# Nanobody variants against a DUF465 domain-containing protein

An arginine projects from a helix of the target, a DUF465 domain-containing protein from Rhodobacterales, in a site that also holds lysines, leucines and glutamates. Everything said here about structure and binding comes from computational prediction, with nothing measured.

Target sequence: MWRTLPMAEMMHEIADDFPEFADKLTTMREADTGFAEKLAEYDLLNKKVIEAETREKPTHHFREEALKKKRALLKDEIYTVLSA

Starting nanobody: AVQLQASGGGFVQPGGSLRLSCAASGFTFSTYDMGWFRQAPGKEREFVSAINSDDGSTYYADSVKGRFTISRDNSKNTVYLQMNSLRAEDTATYYCAAGFFDNDDPDDPSEYKYWGQGTQVTVSS

Co-folded model of the target and the binder:
Amino acid sequence: MWRTLPMAEMMHEIADDFPEFADKLTTMREADTGFAEKLAEYDLLNKKVIEAETREKPTHHFREEALKKKRALLKDEIYTVLSA
Amino acid sequence: AVQLQASGGGFVQPGGSLRLSCAASGFTFSTYDMGWFRQAPGKEREFVSAINSDDGSTYYADSVKGRFTISRDNSKNTVYLQMNSLRAEDTATYYCAAGFFDNDDPDDPSEYKYWGQGTQVTVSS
Repeated sequence: MWRTLPMAEMMHEIADDFPEFADKLTTMREADTGFAEKLAEYDLLNKKVIEAETREKPTHHFREEALKKKRALLKDEIYTVLSA
Repeated sequence: AVQLQASGGGFVQPGGSLRLSCAASGFTFSTYDMGWFRQAPGKEREFVSAINSDDGSTYYADSVKGRFTISRDNSKNTVYLQMNSLRAEDTATYYCAAGFFDNDDPDDPSEYKYWGQGTQVTVSS
């Protein structure tokens, strides 16, 4: 039986990359509006990468690689904030 | 907070020109694709132009090709729309938008997360 994953479960993907910061991610999302917006940017971009990889929309190979690079840069920015 | 502030609209005669600007803040402008949409009273919102964030590829509705030019300046967090040879049917509120579009679907409004409040363009003799 197939289930649609909710948006909260997409946030779990970035938390899986930074398990040592799981509590801080939750706290800062609620307390820091700028950080919450950066997480929302990551979620949107991650959705676009997943769509390209799983094909719901045709995406040129160059564009898919560009989206992945943007996602990686944004993840690094998030890590910098978490590790500060 | 995210802001997209469109400006540069006004009254102009047919055949005239206007340059719209959309200044962005509160997000990483250089990574976002940008678009312009317009809506006249009683009509549905319509795609005008878009520019991607990768190589700066540009996209235009057929009704504006050859007359409008989109550009962006990442150092100023601003996207522009140069509108030449304006016609009465170009009269509308022009909205800038930011998102991540598929290059095959730059005209899909659901690809854009952030939207400006708009600037009015009126083309009348």

Residues are numbered sequentially along each chain, without an antibody numbering scheme. Each mutant is made from the best design so far, the baseline, and compared with it.

## CDR3 at the leucine patch

F100K, in the binder's CDR3, underperforms in silico. F100 rests against target L44 and L45, whereas the lysine mutant cannot be placed reliably on the target. A charged amine is probably a poor partner for these nonpolar side chains.

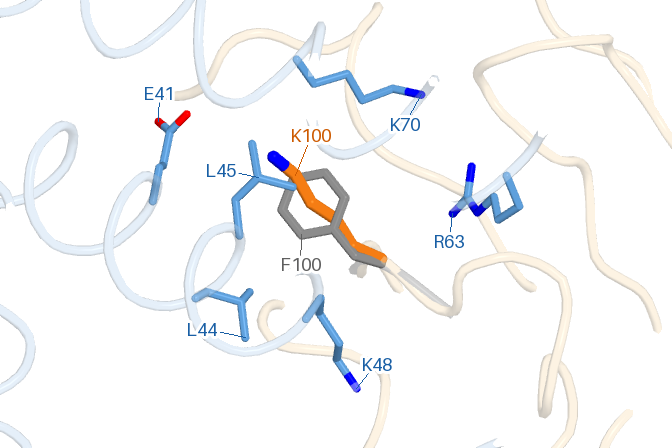
F100K laid onto the earlier pose, with the old side chain gray, the new one orange and target residues, including L44 and L45, blue. Throughout, dashed lines are the polar contacts of just the one model drawn; the text counts only contacts that most of the models share.

With F100W, predicted affinity rises, and this mutant becomes the baseline. Tryptophan keeps both leucine contacts, reaches target K70 and makes a backbone hydrogen bond to target K48. Binder Y32 also switches from lying against target E41 to hydrogen bonding with it. The indole may seat the loop better while keeping the leucines covered.

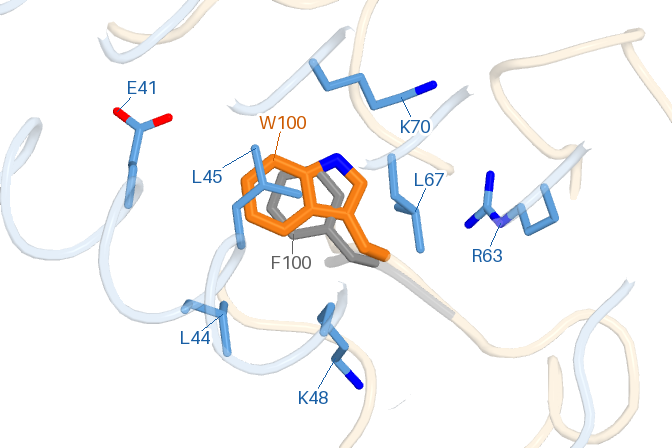
F100W with target L44, L45, K48 and K70.

## The edge of CDR1

T28N is predicted to be helpful and is carried forward. Threonine and asparagine both only graze target E77, although binder W100 gains a contact with target L67. The local contacts do not explain the improvement.

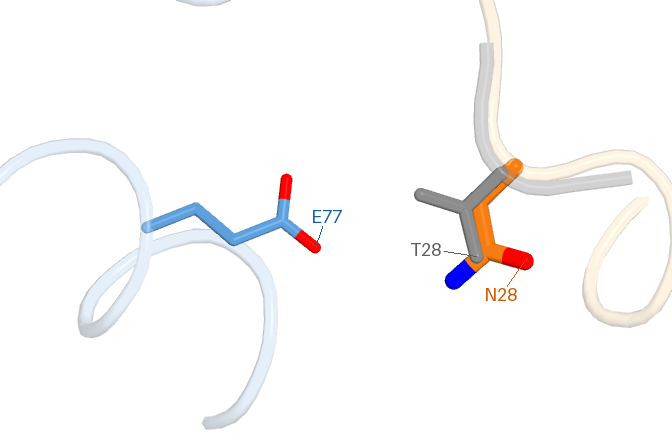
T28N beside target E77.

## Around target R63

Computed binding goes down sharply with F101Q, in CDR3. F101 makes a backbone hydrogen bond to target R63, and the mutant has no dependable binding geometry. Because glutamine offers the same backbone, the ring probably matters for holding the loop in position.

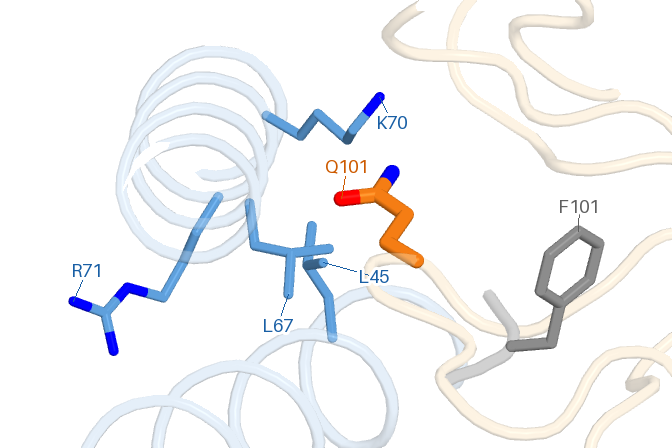
F101Q laid onto the earlier pose, with target L45, L67, K70 and R71.

The CDR2 mutant D54I is far less likely to bind, by the model. D54 lies against target R63 and forms salt bridges with both R63 and K70; with isoleucine, no convincing complex emerges. A hydrocarbon side chain cannot balance these positive charges, which likely accounts for the loss.

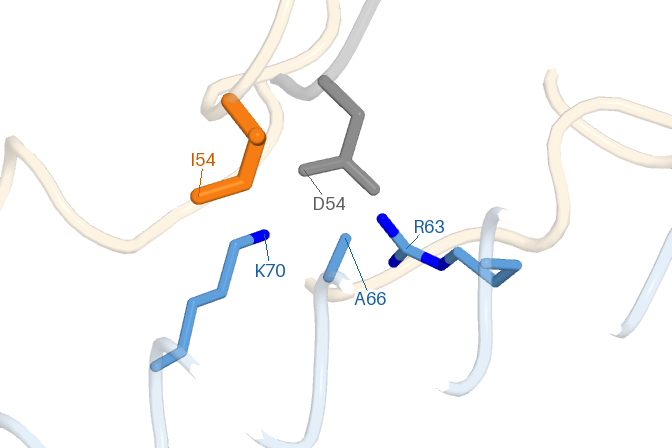
D54I with target R63, A66 and K70.

## CDR1 and CDR3, from target E41 to K70

Y32F, in CDR1, outperforms the baseline in silico and is kept. Removing the hydroxyl ends the hydrogen bond to target E41, and the ring now only skims that glutamate. Binder Y114 in turn settles against E41 and hydrogen bonds to it, so the benefit may come from this exchange of partners.

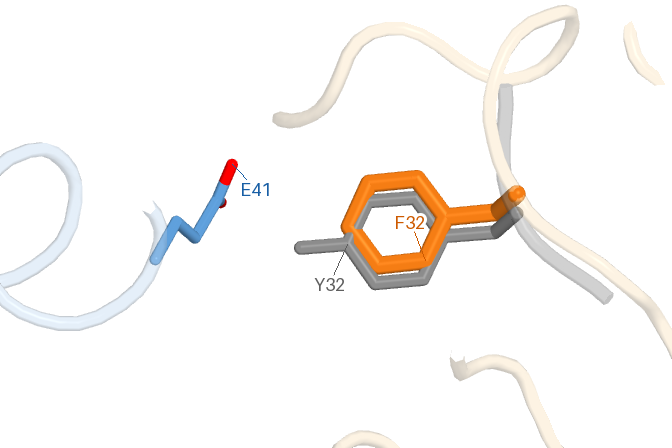
Y32F beside target E41.

With F32R, predicted affinity falls steeply. Arginine turns the marginal contact with target E41 into a salt bridge, but binder K113 loses its salt bridge to target E37 and its contact with E41, and binder Y114 no longer rests on E37. The new charge pair appears to cost more in CDR3 than it supplies.

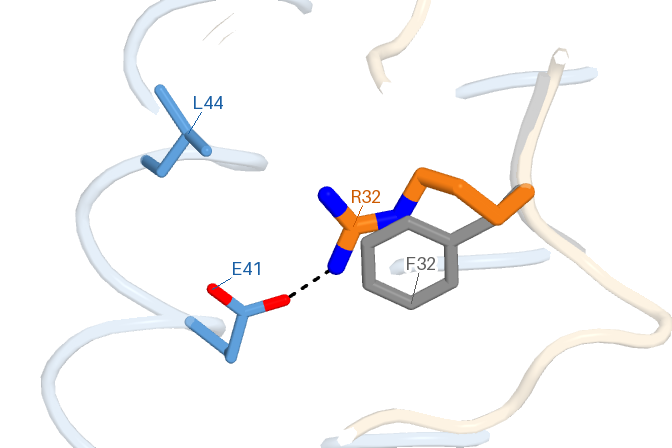
F32R with target E41 and L44.

T31G is predicted to be very harmful. T31 lies against target K70, which glycine scarcely reaches. Binder W100 gains a contact with target K48, but binder K113 loses its hold on target E37 and E41, and binder Y114 its packing against E37. Losing the side chain may both uncover the lysine and loosen CDR1.

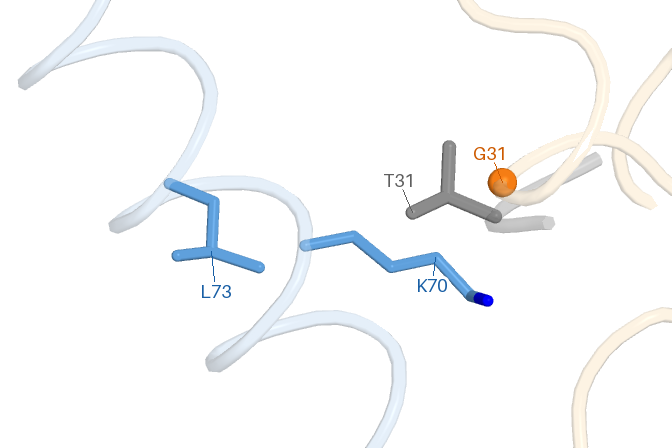
T31G with target K70 and L73.

The G26H mutant underperforms by a wide margin in silico. Histidine hydrogen bonds to target E41, which glycine only brushes, while binder K113 again loses its contacts with target E37 and E41. As with F32R, a new CDR1 bond to this glutamate seems to unsettle CDR3.

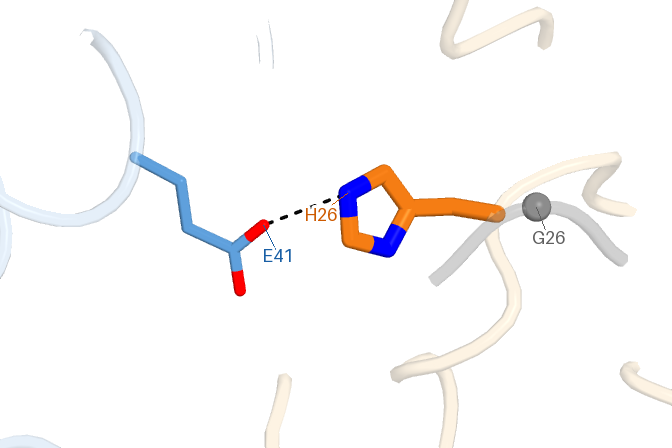
G26H beside target E41.

Computed binding goes down with Y114K, at the end of CDR3. The tyrosine packs against target E37 and E41 and hydrogen bonds to both, whereas lysine offers only a salt bridge to E41. Binder W100 gains a contact with E41, but binder K113 loses its salt bridge to E37. A polar ring spanning both acids apparently serves better than an added positive charge.

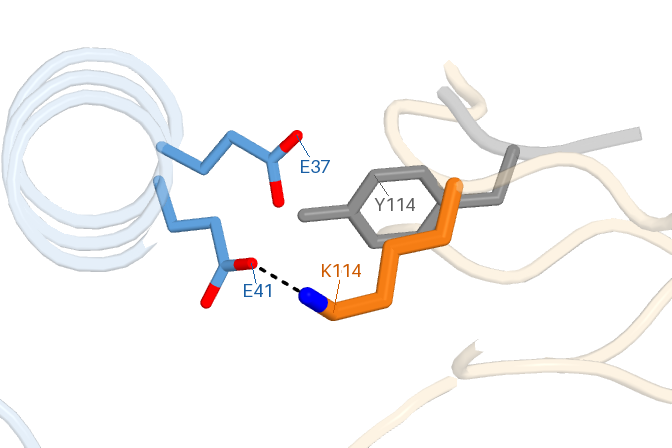
Y114K with target E37 and E41.

## CDR2 and CDR1 around target K70

S53R makes the nanobody much less likely to bind, by the model. S53, in CDR2, hydrogen bonds to target K70; arginine finds no lasting partner, and the binder docks differently. A long cationic side chain probably suits neither the space nor the charge beside this lysine.

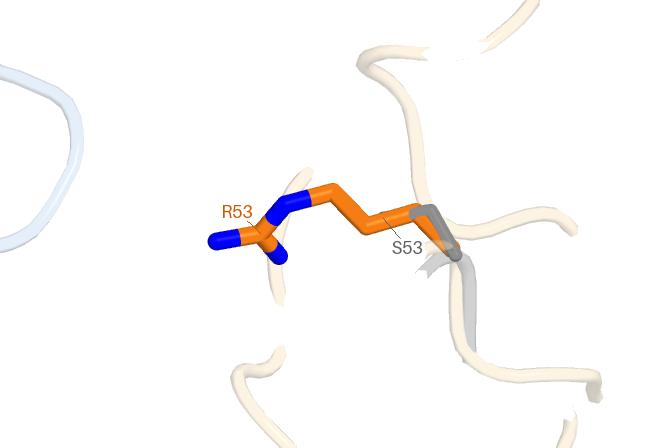
S53R with the old binder laid onto the new pose, and no target residue close enough to be drawn.

Predicted affinity falls with T31S. Serine keeps threonine's contact with target K70 and adds a backbone hydrogen bond to it, so the contacts do not account for the decline. Together with T31G, the result suggests that threonine's branched side chain helps the fit or the shape of the loop.

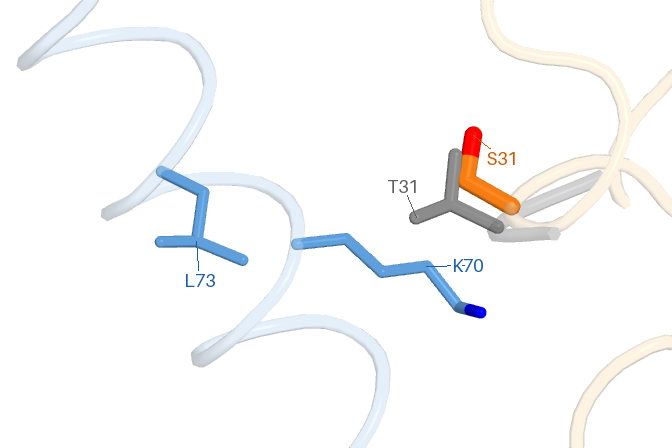
T31S with target K70 and L73.

The D54G change is predicted to be severely harmful. In the baseline, D54 bridges target R63 and K70 and touches target A66, while the glycine mutant has no reliable placement. Since a bulky replacement and a minimal one both fare badly, the missing carboxylate is the likeliest common cause.

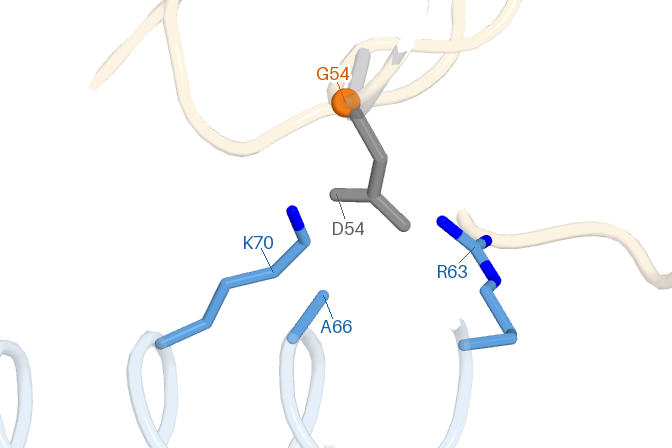
D54G laid onto the earlier pose, with target R63, A66 and K70.

S53G underperforms in silico. The hydrogen bond to target K70 goes with the serine hydroxyl, and glycine makes no persistent contact in its place. Read alongside S53R, this points to a need for a small side chain that can accept a hydrogen bond.

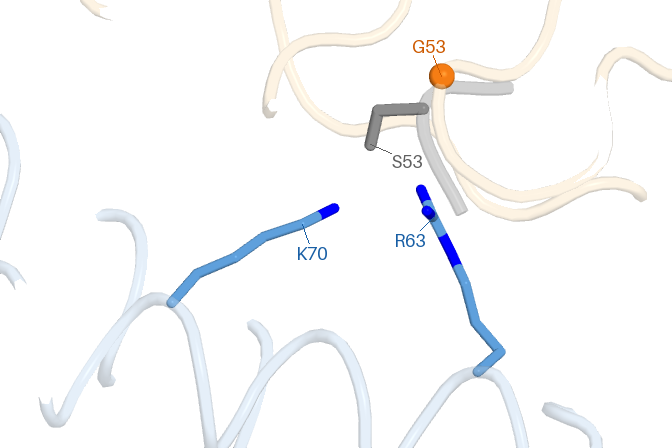
S53G with target R63 and K70.

## CDR3 from target H60 to the leucines

Computed binding goes up with N103L, which joins the baseline. Asparagine has no consistent contact with the target, whereas leucine nestles against target H60 and R63. The histidine ring and the arginine's hydrocarbon stem plausibly give it a surface to cover, even in this polar region.

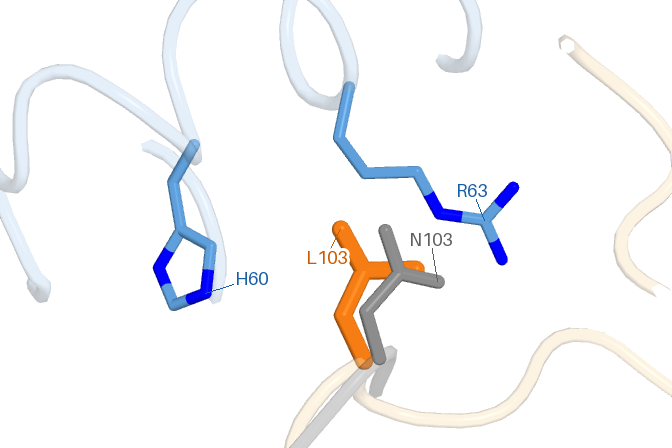
N103L with target H60 and R63.

W100L is predicted to be harmless but brings no gain, so W100 stays. Leucine retains the contacts with target L44 and L45 and the backbone hydrogen bond to target K48, and trades packing against target L67 and K70 for K48. Elsewhere, binder V2 and F27 meet target E37, and binder N28 makes a backbone hydrogen bond to target E41. Binder T31 stops packing against target K70, and binder K113 lets go of E37 and E41. These shifts may cancel. Since leucine matches tryptophan, nonpolar character and loop placement seem to count for more here than size.

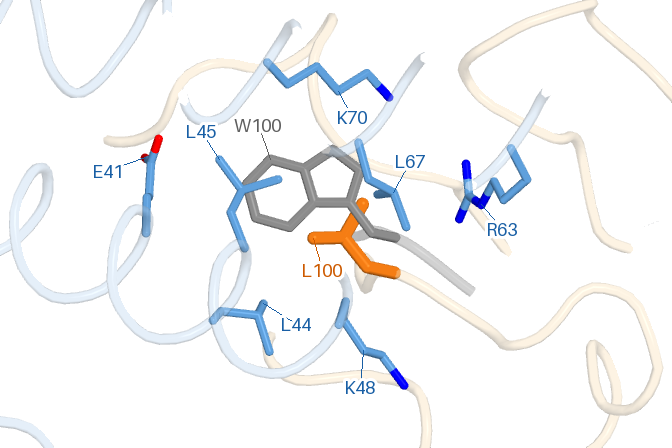
W100L with target L44, L45, K48, L67 and K70.

## The whole interface

The best design carries T28N, Y32F, F100W and N103L. It far outperforms the starting nanobody in silico, and its interface is predicted with confidence.

Final nanobody: AVQLQASGGGFVQPGGSLRLSCAASGFNFSTFDMGWFRQAPGKEREFVSAINSDDGSTYYADSVKGRFTISRDNSKNTVYLQMNSLRAEDTATYYCAAGWFDLDDPDDPSEYKYWGQGTQVTVSS

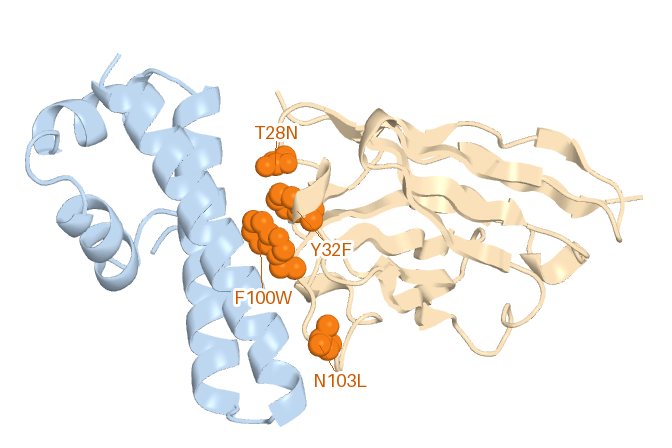
The final complex, with the target pale blue, the binder pale orange and side chains that differ from the start as orange spheres.

The predictions favor a binder with a nonpolar center in CDR3: tryptophan or leucine at 100 over target L44 and L45, phenylalanine at 101, and leucine at 103 against target H60 and R63. For the basic target pair R63 and K70, they favor aspartate at binder position 54, supported by serine at 53 and threonine at 31. Binder D33, D102, D104 and E111 add modelled salt bridges to the target's basic residues, although no mutant tests them.

At target E37 and E41, the preferred arrangement leaves the contacts to binder K113 and Y114, with phenylalanine at 32. Asparagine is favored at binder position 28, for unclear reasons. The predictions argue against lysine at binder position 100 or 114, glutamine at 101, arginine at 53, loss of the acid at 54, and trimming the side chains at 31 or 53. They also disfavor reaching for target E41 from binder position 26 or 32, where a new bond comes at the expense of existing CDR3 contacts.